# Minibinder mutations against ribosome-binding factor A

An arginine in a helix near the target's N terminus stood out at this site, met by both acidic and hydrophobic side chains of the binder. The target was ribosome-binding factor A from Bacillota, and the binder was a 76-residue minibinder. All structures and effects on binding came from computational prediction, not measurement.

Target sequence: MSERLARLAQEIKKEVSSILATEVKDPRLGMISITDVEVARDLAVAKIYFSQLGDEEERARTLEGLERAKGFIRTELAKRLRRVRHTPEIVFLFDPSLEHGTKMDAILKTLQITKEDGVSNEQPGTDRPVPPRS

Starting binder: PPPPPDDLDPLDRAFDDLNASAGAVAIAFANFEESGGTDASRRRVDRASRRQRRNLDRFIDAEDRDDERERRARRQ

Backbone model:
Amino acid sequence: MSERLARLAQEIKKEVSSILATEVKDPRLGMISITDVEVARDLAVAKIYFSQLGDEEERARTLEGLERAKGFIRTELAKRLRRVRHTPEIVFLFDPSLEHGTKMDAILKTLQITKEDGVSNEQPGTDRPVPPRS
Amino acid sequence: PPPPPDDLDPLDRAFDDLNASAGAVAIAFANFEESGGTDASRRRVDRASRRQRRNLDRFIDAEDRDDERERRARRQ
């Protein structure tokens, strides 16, 4: 996958999560997390995956709320994305991964900054945000 | 302002062109829907779509050249 596409997907994930947390007050949207974003290679569509604990009825109402807020969310997203002149059309999709949370939880632990004992064991100065490019 | 001068990374230029043409397709499609689907609006969608596909091909080519350059620089 292109580095440009991956960077855009991450930026969309960050900004949509922020918009949902700070700009949208629909209570049906209060309990969701954005888990992944996939941007089509032609930049036309961004698939935004969300997760939510709850039954199918709550999921359906959440999706309805997302659909009602979709225009507002895309407008806010367009104000925040700096790397594109045209914001992709957004589509919200339910991510069933959390129903298999045991597998995902194990994967997340291997990825986390808590690479074991949550004690930034060696150094809090592991802020090597500069990528260790070779 | 003119397009990025000569200094823009070819991959960045290809990405920007692809993004701009994606926007053009979105506008053409909105106009097609608003018009009720006239032949003229359909043709504009088709033209914009062909341009976007061409830009996608150029972006893929630019990615391939960039990947090849990186592989040589890494010295496998």

That arginine was Arg4. The rest of the site lay mostly in target loops, at Ser2, Arg41 to Ala44 and Arg83 to His86. Each mutant was made from and compared with the baseline, the best design up to that point.

## 1. Position 12

Grafting tryptophan in place of Asp12 onto the baseline loosened its predicted grip on the target. Asp12, in the binder's first helix, had formed a salt bridge with target Arg4. Tryptophan lay against the same arginine, while binder Phe59 shifted from target Ser2 to Leu5. An aromatic ring was apparently a poor exchange for a complementary charge, and the mutation was dropped.

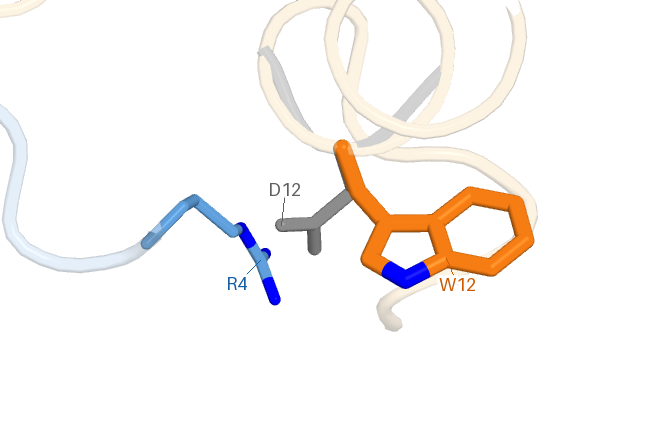
Tryptophan in place of Asp12 beside target Arg4, with the old binder laid onto the new pose (old side chain gray, new one orange, target residues blue). In every panel, a dashed line is a polar contact in that particular model; the text counts only contacts that most of the models share.

## 2. Positions 19, 23 and 52

For predicted binding, isoleucine in place of Asn19, alanine in place of Gly23 and phenylalanine in place of Gln52 were together highly detrimental. The mutant could not be placed reliably on the target. Asn19, in the first helix, had hydrogen-bonded to the backbone of target Arg85 and His86, and Gln52, in the second, to that of Asp42. Gly23 had only grazed His86. Neither isoleucine nor phenylalanine can make those side-chain bonds, a plausible cause, though the mutations' effects could not be separated. None was kept.

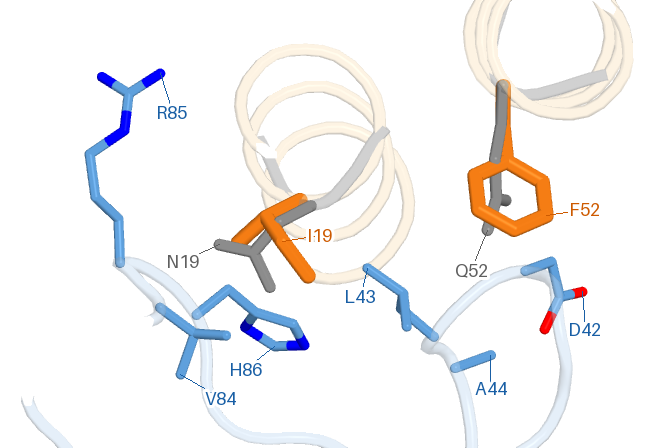
Isoleucine in place of Asn19 and phenylalanine in place of Gln52, laid onto the baseline pose near target Asp42, Leu43, Arg85 and His86.

## 3. Position 19

When introduced alone, isoleucine in place of Asn19 severely impaired predicted binding. No dependable pose remained, and the baseline stood. Besides its backbone hydrogen bonds, Asn19 had nestled against target Leu43, Val84 and His86. Isoleucine might seem suited to such hydrophobic neighbors, but it probably left the loop's backbone without a polar partner.

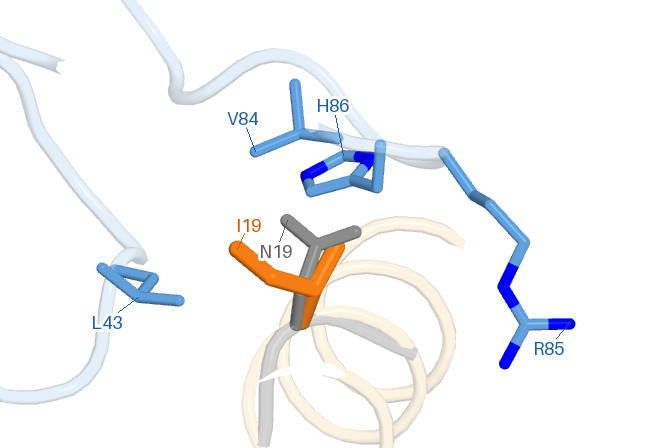
Isoleucine in place of Asn19, laid onto the baseline pose beside target Leu43, Val84, Arg85 and His86.

## 4. Position 18

Introduced into the binder, tyrosine in place of Leu18 gave a predicted affinity that was badly compromised. Leu18, in the first helix, had rested against target Asp42 and Leu43. The mutant had no trustworthy pose to inspect and was discarded. A long, rigid ring with a polar tip may have fitted poorly where a compact hydrocarbon had sat.

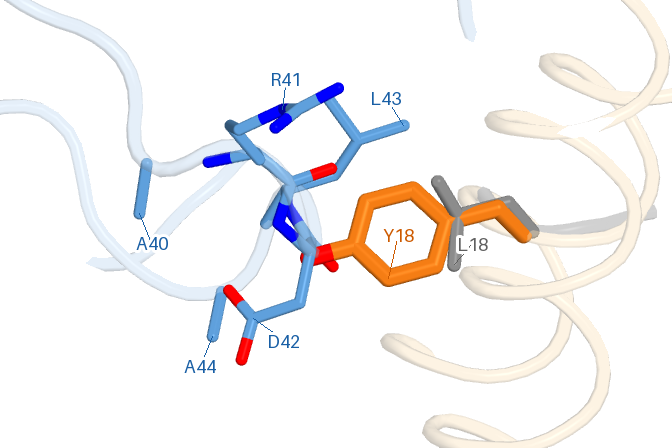
Tyrosine in place of Leu18, laid onto the baseline pose against target Ala40 to Ala44.

## 5. Position 16

Grafting glutamine in place of Asp16 onto the baseline greatly loosened its modelled grip. The binder's placement became uncertain, and the mutation was dropped. Asp16, in the first helix, had formed a salt bridge with target Arg85. Glutamine removed a negative charge facing an arginine-rich surface, which may have contributed, but that contact alone did not explain so large a loss.

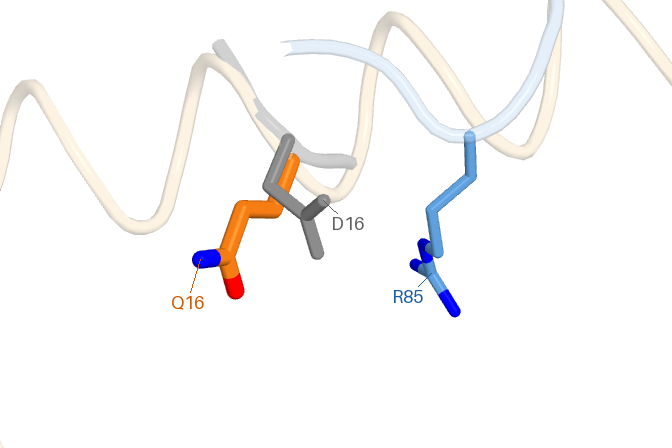
Glutamine in place of Asp16, laid onto the baseline pose beside target Arg85.

## 6. Positions 19, 52 and 59

For predicted binding, valine in place of Asn19, asparagine in place of Gln52 and serine in place of Phe59 were strongly detrimental as a set. No convincing complex emerged, so none was retained. Valine, like isoleucine, could not hydrogen-bond to the target's Arg85 and His86 backbone. The shorter asparagine may have fallen short of target Asp42, and serine removed the second-helix ring that had touched target Ser2. Any of these could have contributed.

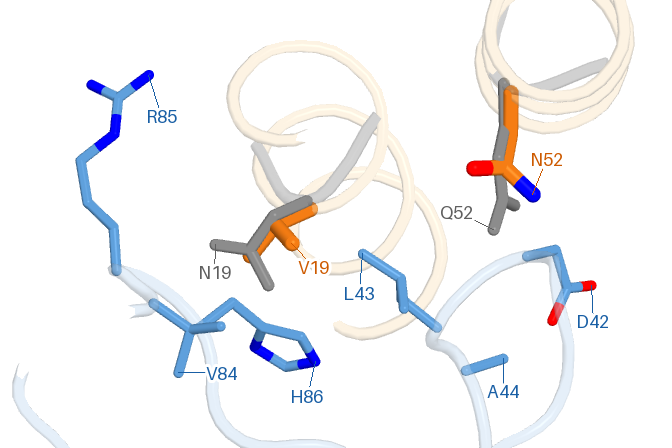
Valine in place of Asn19 and asparagine in place of Gln52, laid onto the baseline pose near target Asp42, Leu43, Arg85 and His86.

## 7. Positions 22, 52 and 63

When introduced together, leucine in place of Ala22, phenylalanine in place of Gln52 and aspartate in place of Glu63 sharply impaired predicted binding. The mutant lacked a reliable pose and was set aside. Ala22, in the first helix, had sat against target Leu43, where leucine may have been too bulky. Phenylalanine could not supply the hydrogen bond to target Asp42. Glu63, in the second helix, had hydrogen-bonded to target Ser2 and paired with Arg41, and aspartate kept its charge with less reach. The responsible mutation remained unknown.

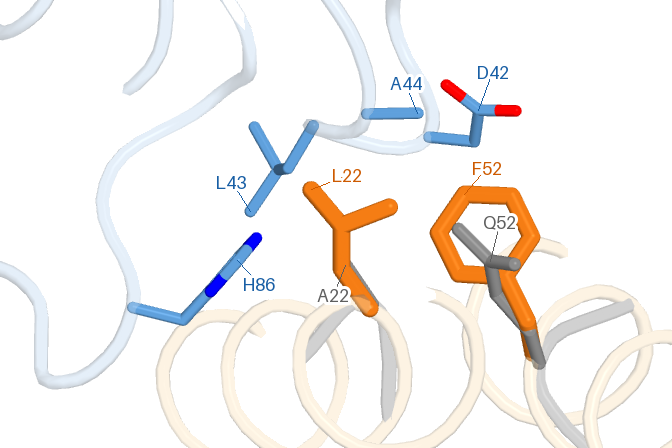
Leucine in place of Ala22 and phenylalanine in place of Gln52, laid onto the baseline pose near target Asp42, Leu43, Ala44 and His86.

## 8. Position 19

Introduced into the binder, histidine in place of Asn19 gave a far weaker predicted affinity. The pose was again unresolved, and the baseline stayed. Histidine can form hydrogen bonds, so polarity alone seemed insufficient. Its ring was probably too large, or wrongly angled, to meet the backbone of target Arg85 and His86 as asparagine had.

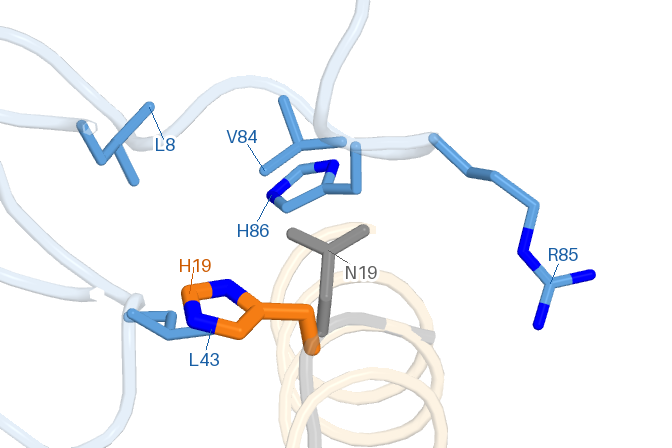
Histidine in place of Asn19, laid onto the baseline pose among target Leu8, Leu43, Val84, Arg85 and His86.

## 9. Positions 19, 20 and 59

Grafting valine in place of Asn19, glycine in place of Ala20 and tyrosine in place of Phe59 onto the baseline greatly weakened its predicted hold. No credible pose was found, and the set was dropped. Ala20 had only brushed target Arg85, but glycine tends to destabilize helices. Tyrosine added a hydroxyl to the ring beside target Ser2. Given the earlier results at position 19, valine was the likeliest cause, though it was never tested alone.

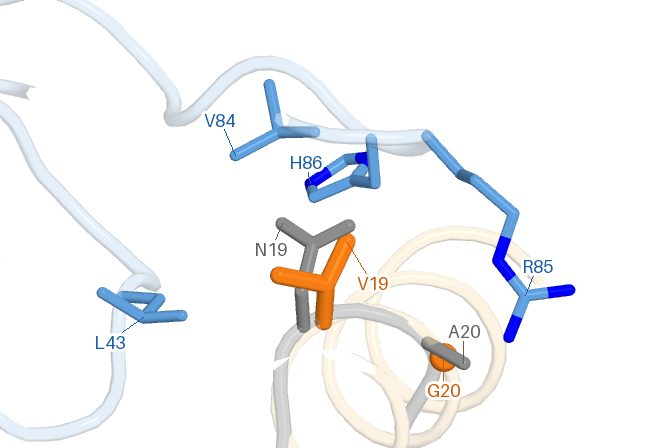
Valine in place of Asn19 and glycine in place of Ala20, laid onto the baseline pose near target Leu43, Val84, Arg85 and His86.

## 10. Position 52

For predicted binding, histidine in place of Gln52 was beneficial. Histidine kept glutamine's hydrogen bond to the backbone of target Asp42 and also leaned against that residue, while binder Phe59 lost contact with target Ser2. The ring probably helped by combining a hydrogen-bonding nitrogen with a flat packing surface. This mutant became the baseline.

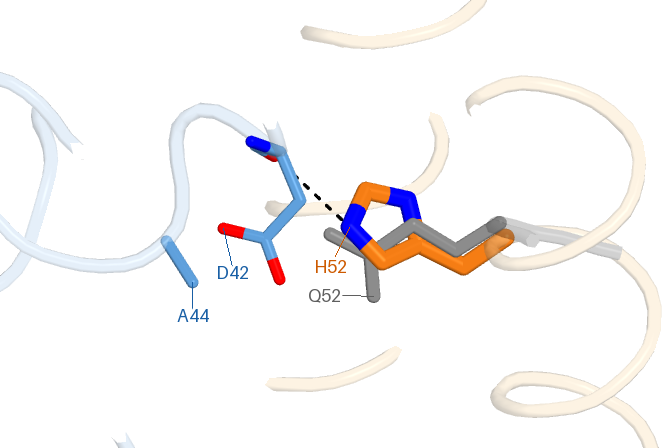
Histidine in place of Gln52 beside target Asp42 and Ala44.

## 11. Positions 19, 22 and 66

When introduced together, aspartate in place of Asn19, asparagine in place of Ala22 and glutamate in place of Asp66 improved predicted binding. Asp19 preserved the hydrogen bonds to the target's Arg85 and His86 backbone, and now lay against Val84 and Arg85 instead of Leu43, Val84 and His86. Aspartate is nearly the same shape as asparagine, which may be why it was accommodated where isoleucine and histidine were not.

In this baseline Ala22 had only skimmed the target, whereas Asn22 touched target Leu43 and hydrogen-bonded to its backbone. Position 66, in the second helix, made no lasting contact before or after. Binder Asp16 lost its salt bridge with target Arg85, so that bridge was not essential here. No single mutation could be credited, and all three were carried forward.

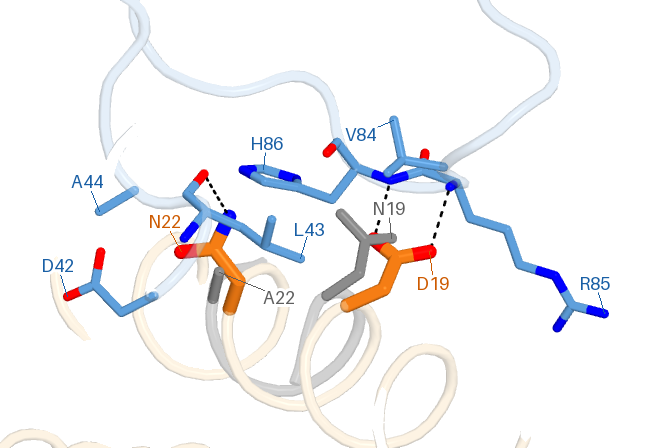
Aspartate in place of Asn19 and asparagine in place of Ala22, beside target Asp42 to Ala44 and Val84 to His86.

## 12. Position 56

Introduced into the binder, proline in place of Leu56 gave a drastically reduced predicted affinity. The mutant could not be positioned with confidence and was discarded. Leu56 had lain against target Arg41 and Asp42. Proline shortened that side chain and, lacking a backbone NH, probably distorted the second helix, which also carried His52 and Glu63.

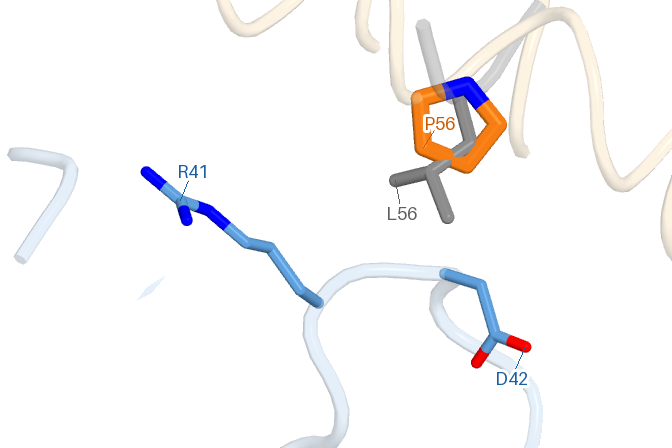
Proline in place of Leu56, laid onto the baseline pose beside target Arg41 and Asp42.

## 13. Position 11

Grafting alanine in place of Leu11 onto the baseline improved its predicted grip. Leu11, in the first helix, had pressed against target Arg4, which alanine hardly reached. However, binder Phe59 now contacted Arg4, and binder Glu63 and Glu66 formed salt bridges with it, Glu63 giving up target Arg41. The smaller side chain apparently let the arginine reach the acidic second helix. This mutant became the baseline.

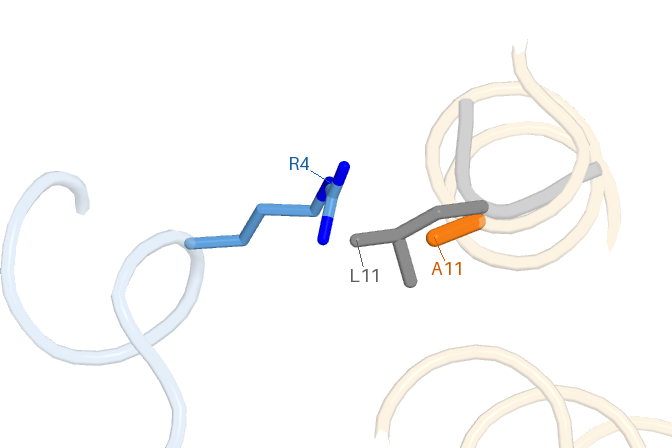
Alanine in place of Leu11 beside target Arg4, with the old binder laid onto the new pose.

## 14. Position 18

For predicted binding, aspartate in place of Leu18 was severely detrimental. No reliable pose survived, and the mutation was rejected. Aspartate removed the hydrophobic contact with target Leu43 and would have put a negative charge near target Asp42. Together with the tyrosine result, this suggested a need for a nonpolar side chain of about leucine's size.

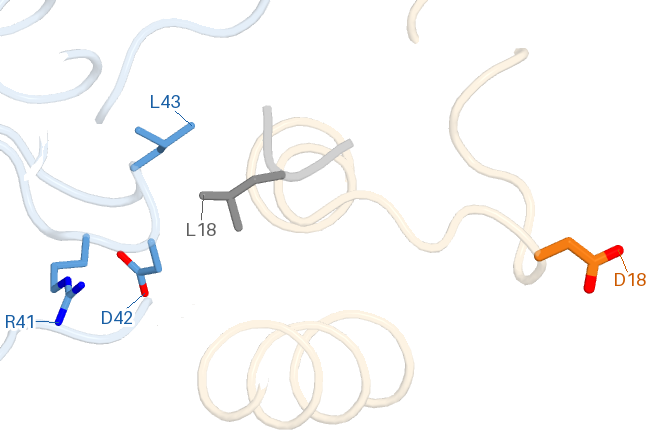
Aspartate in place of Leu18, laid onto the baseline pose beside target Arg41, Asp42 and Leu43.

## 15. Position 25

When introduced into this binder, aspartate in place of Val25 had no appreciable effect on predicted binding. Neither side chain at this first-helix position held a persistent contact with the target, so the added charge seemingly found no partner. The baseline kept valine.

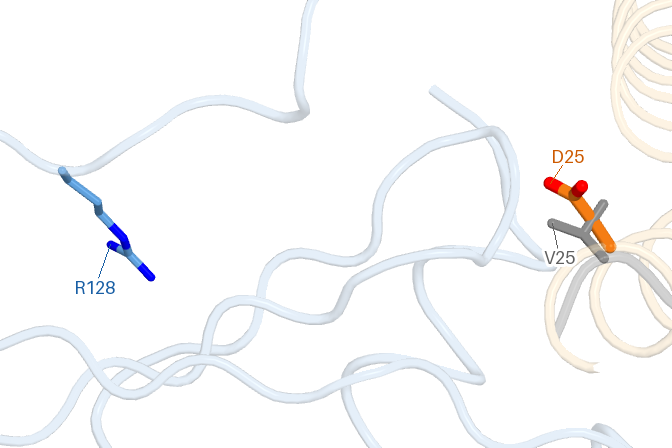
Aspartate in place of Val25, shown with target Arg128.

## 16. Position 53

Introduced into the binder, glutamine in place of Arg53 gave a predicted affinity that was essentially conserved. Although it adjoined His52 in the second helix, position 53 did not engage the target consistently with either side chain, which probably explained the indifference. Arginine stayed.

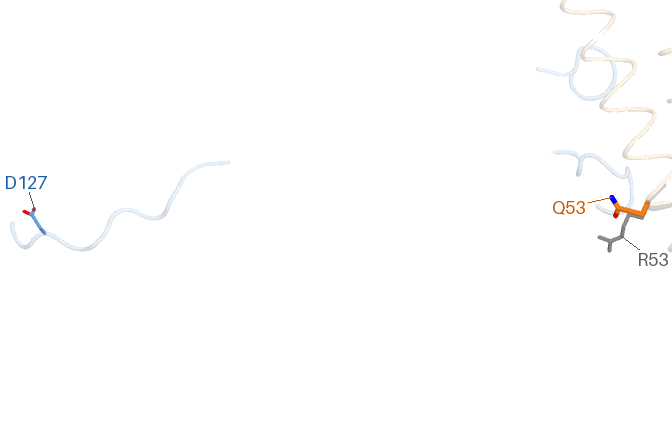
Glutamine in place of Arg53, shown with target Asp127.

## The resulting design

The best design was mutant 13, carrying Ala11, Asp19, Asn22, His52 and Glu66. Its predicted binding was far better than that of the starting binder, and its interface was modelled with confidence.

Final binder: PPPPPDDLDPADRAFDDLDASNGAVAIAFANFEESGGTDASRRRVDRASRRHRRNLDRFIDAEDREDERERRARRQ

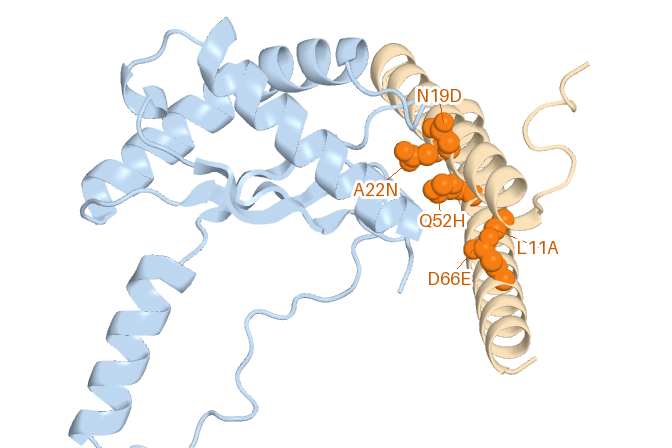
The final complex, with the target pale blue, the binder pale orange and side chains that differ from the start as orange spheres.

## What the target wanted from a binder

The predictions favored acidic side chains around target Arg4, supplied by binder Asp9, Asp12, Glu63 and Glu66, with Phe15 and Phe59 packed alongside and a small residue at position 11 to leave room.

At the target's loops, they favored polar side chains sized to reach the backbone: aspartate or asparagine at binder position 19 for Arg85 and His86, and histidine at 52 for Asp42. Asn22 bonded similarly to target Leu43, though its own contribution was never isolated. Hydrophobic support came from binder Phe15 and Leu18 at target Leu43, and from Leu56 and Ile60 at target Arg41. Binder Phe29, Arg42 and Val45 also touched the target's tail at Pro131 to Arg133, but their value was untested.

The predictions argued against branched hydrophobic residues or histidine at binder position 19, tyrosine or aspartate at 18, tryptophan at 12, proline at 56 and, for less clear reasons, glutamine at 16. The mutations tried at positions 25 and 53, which lacked stable target contacts, made little difference.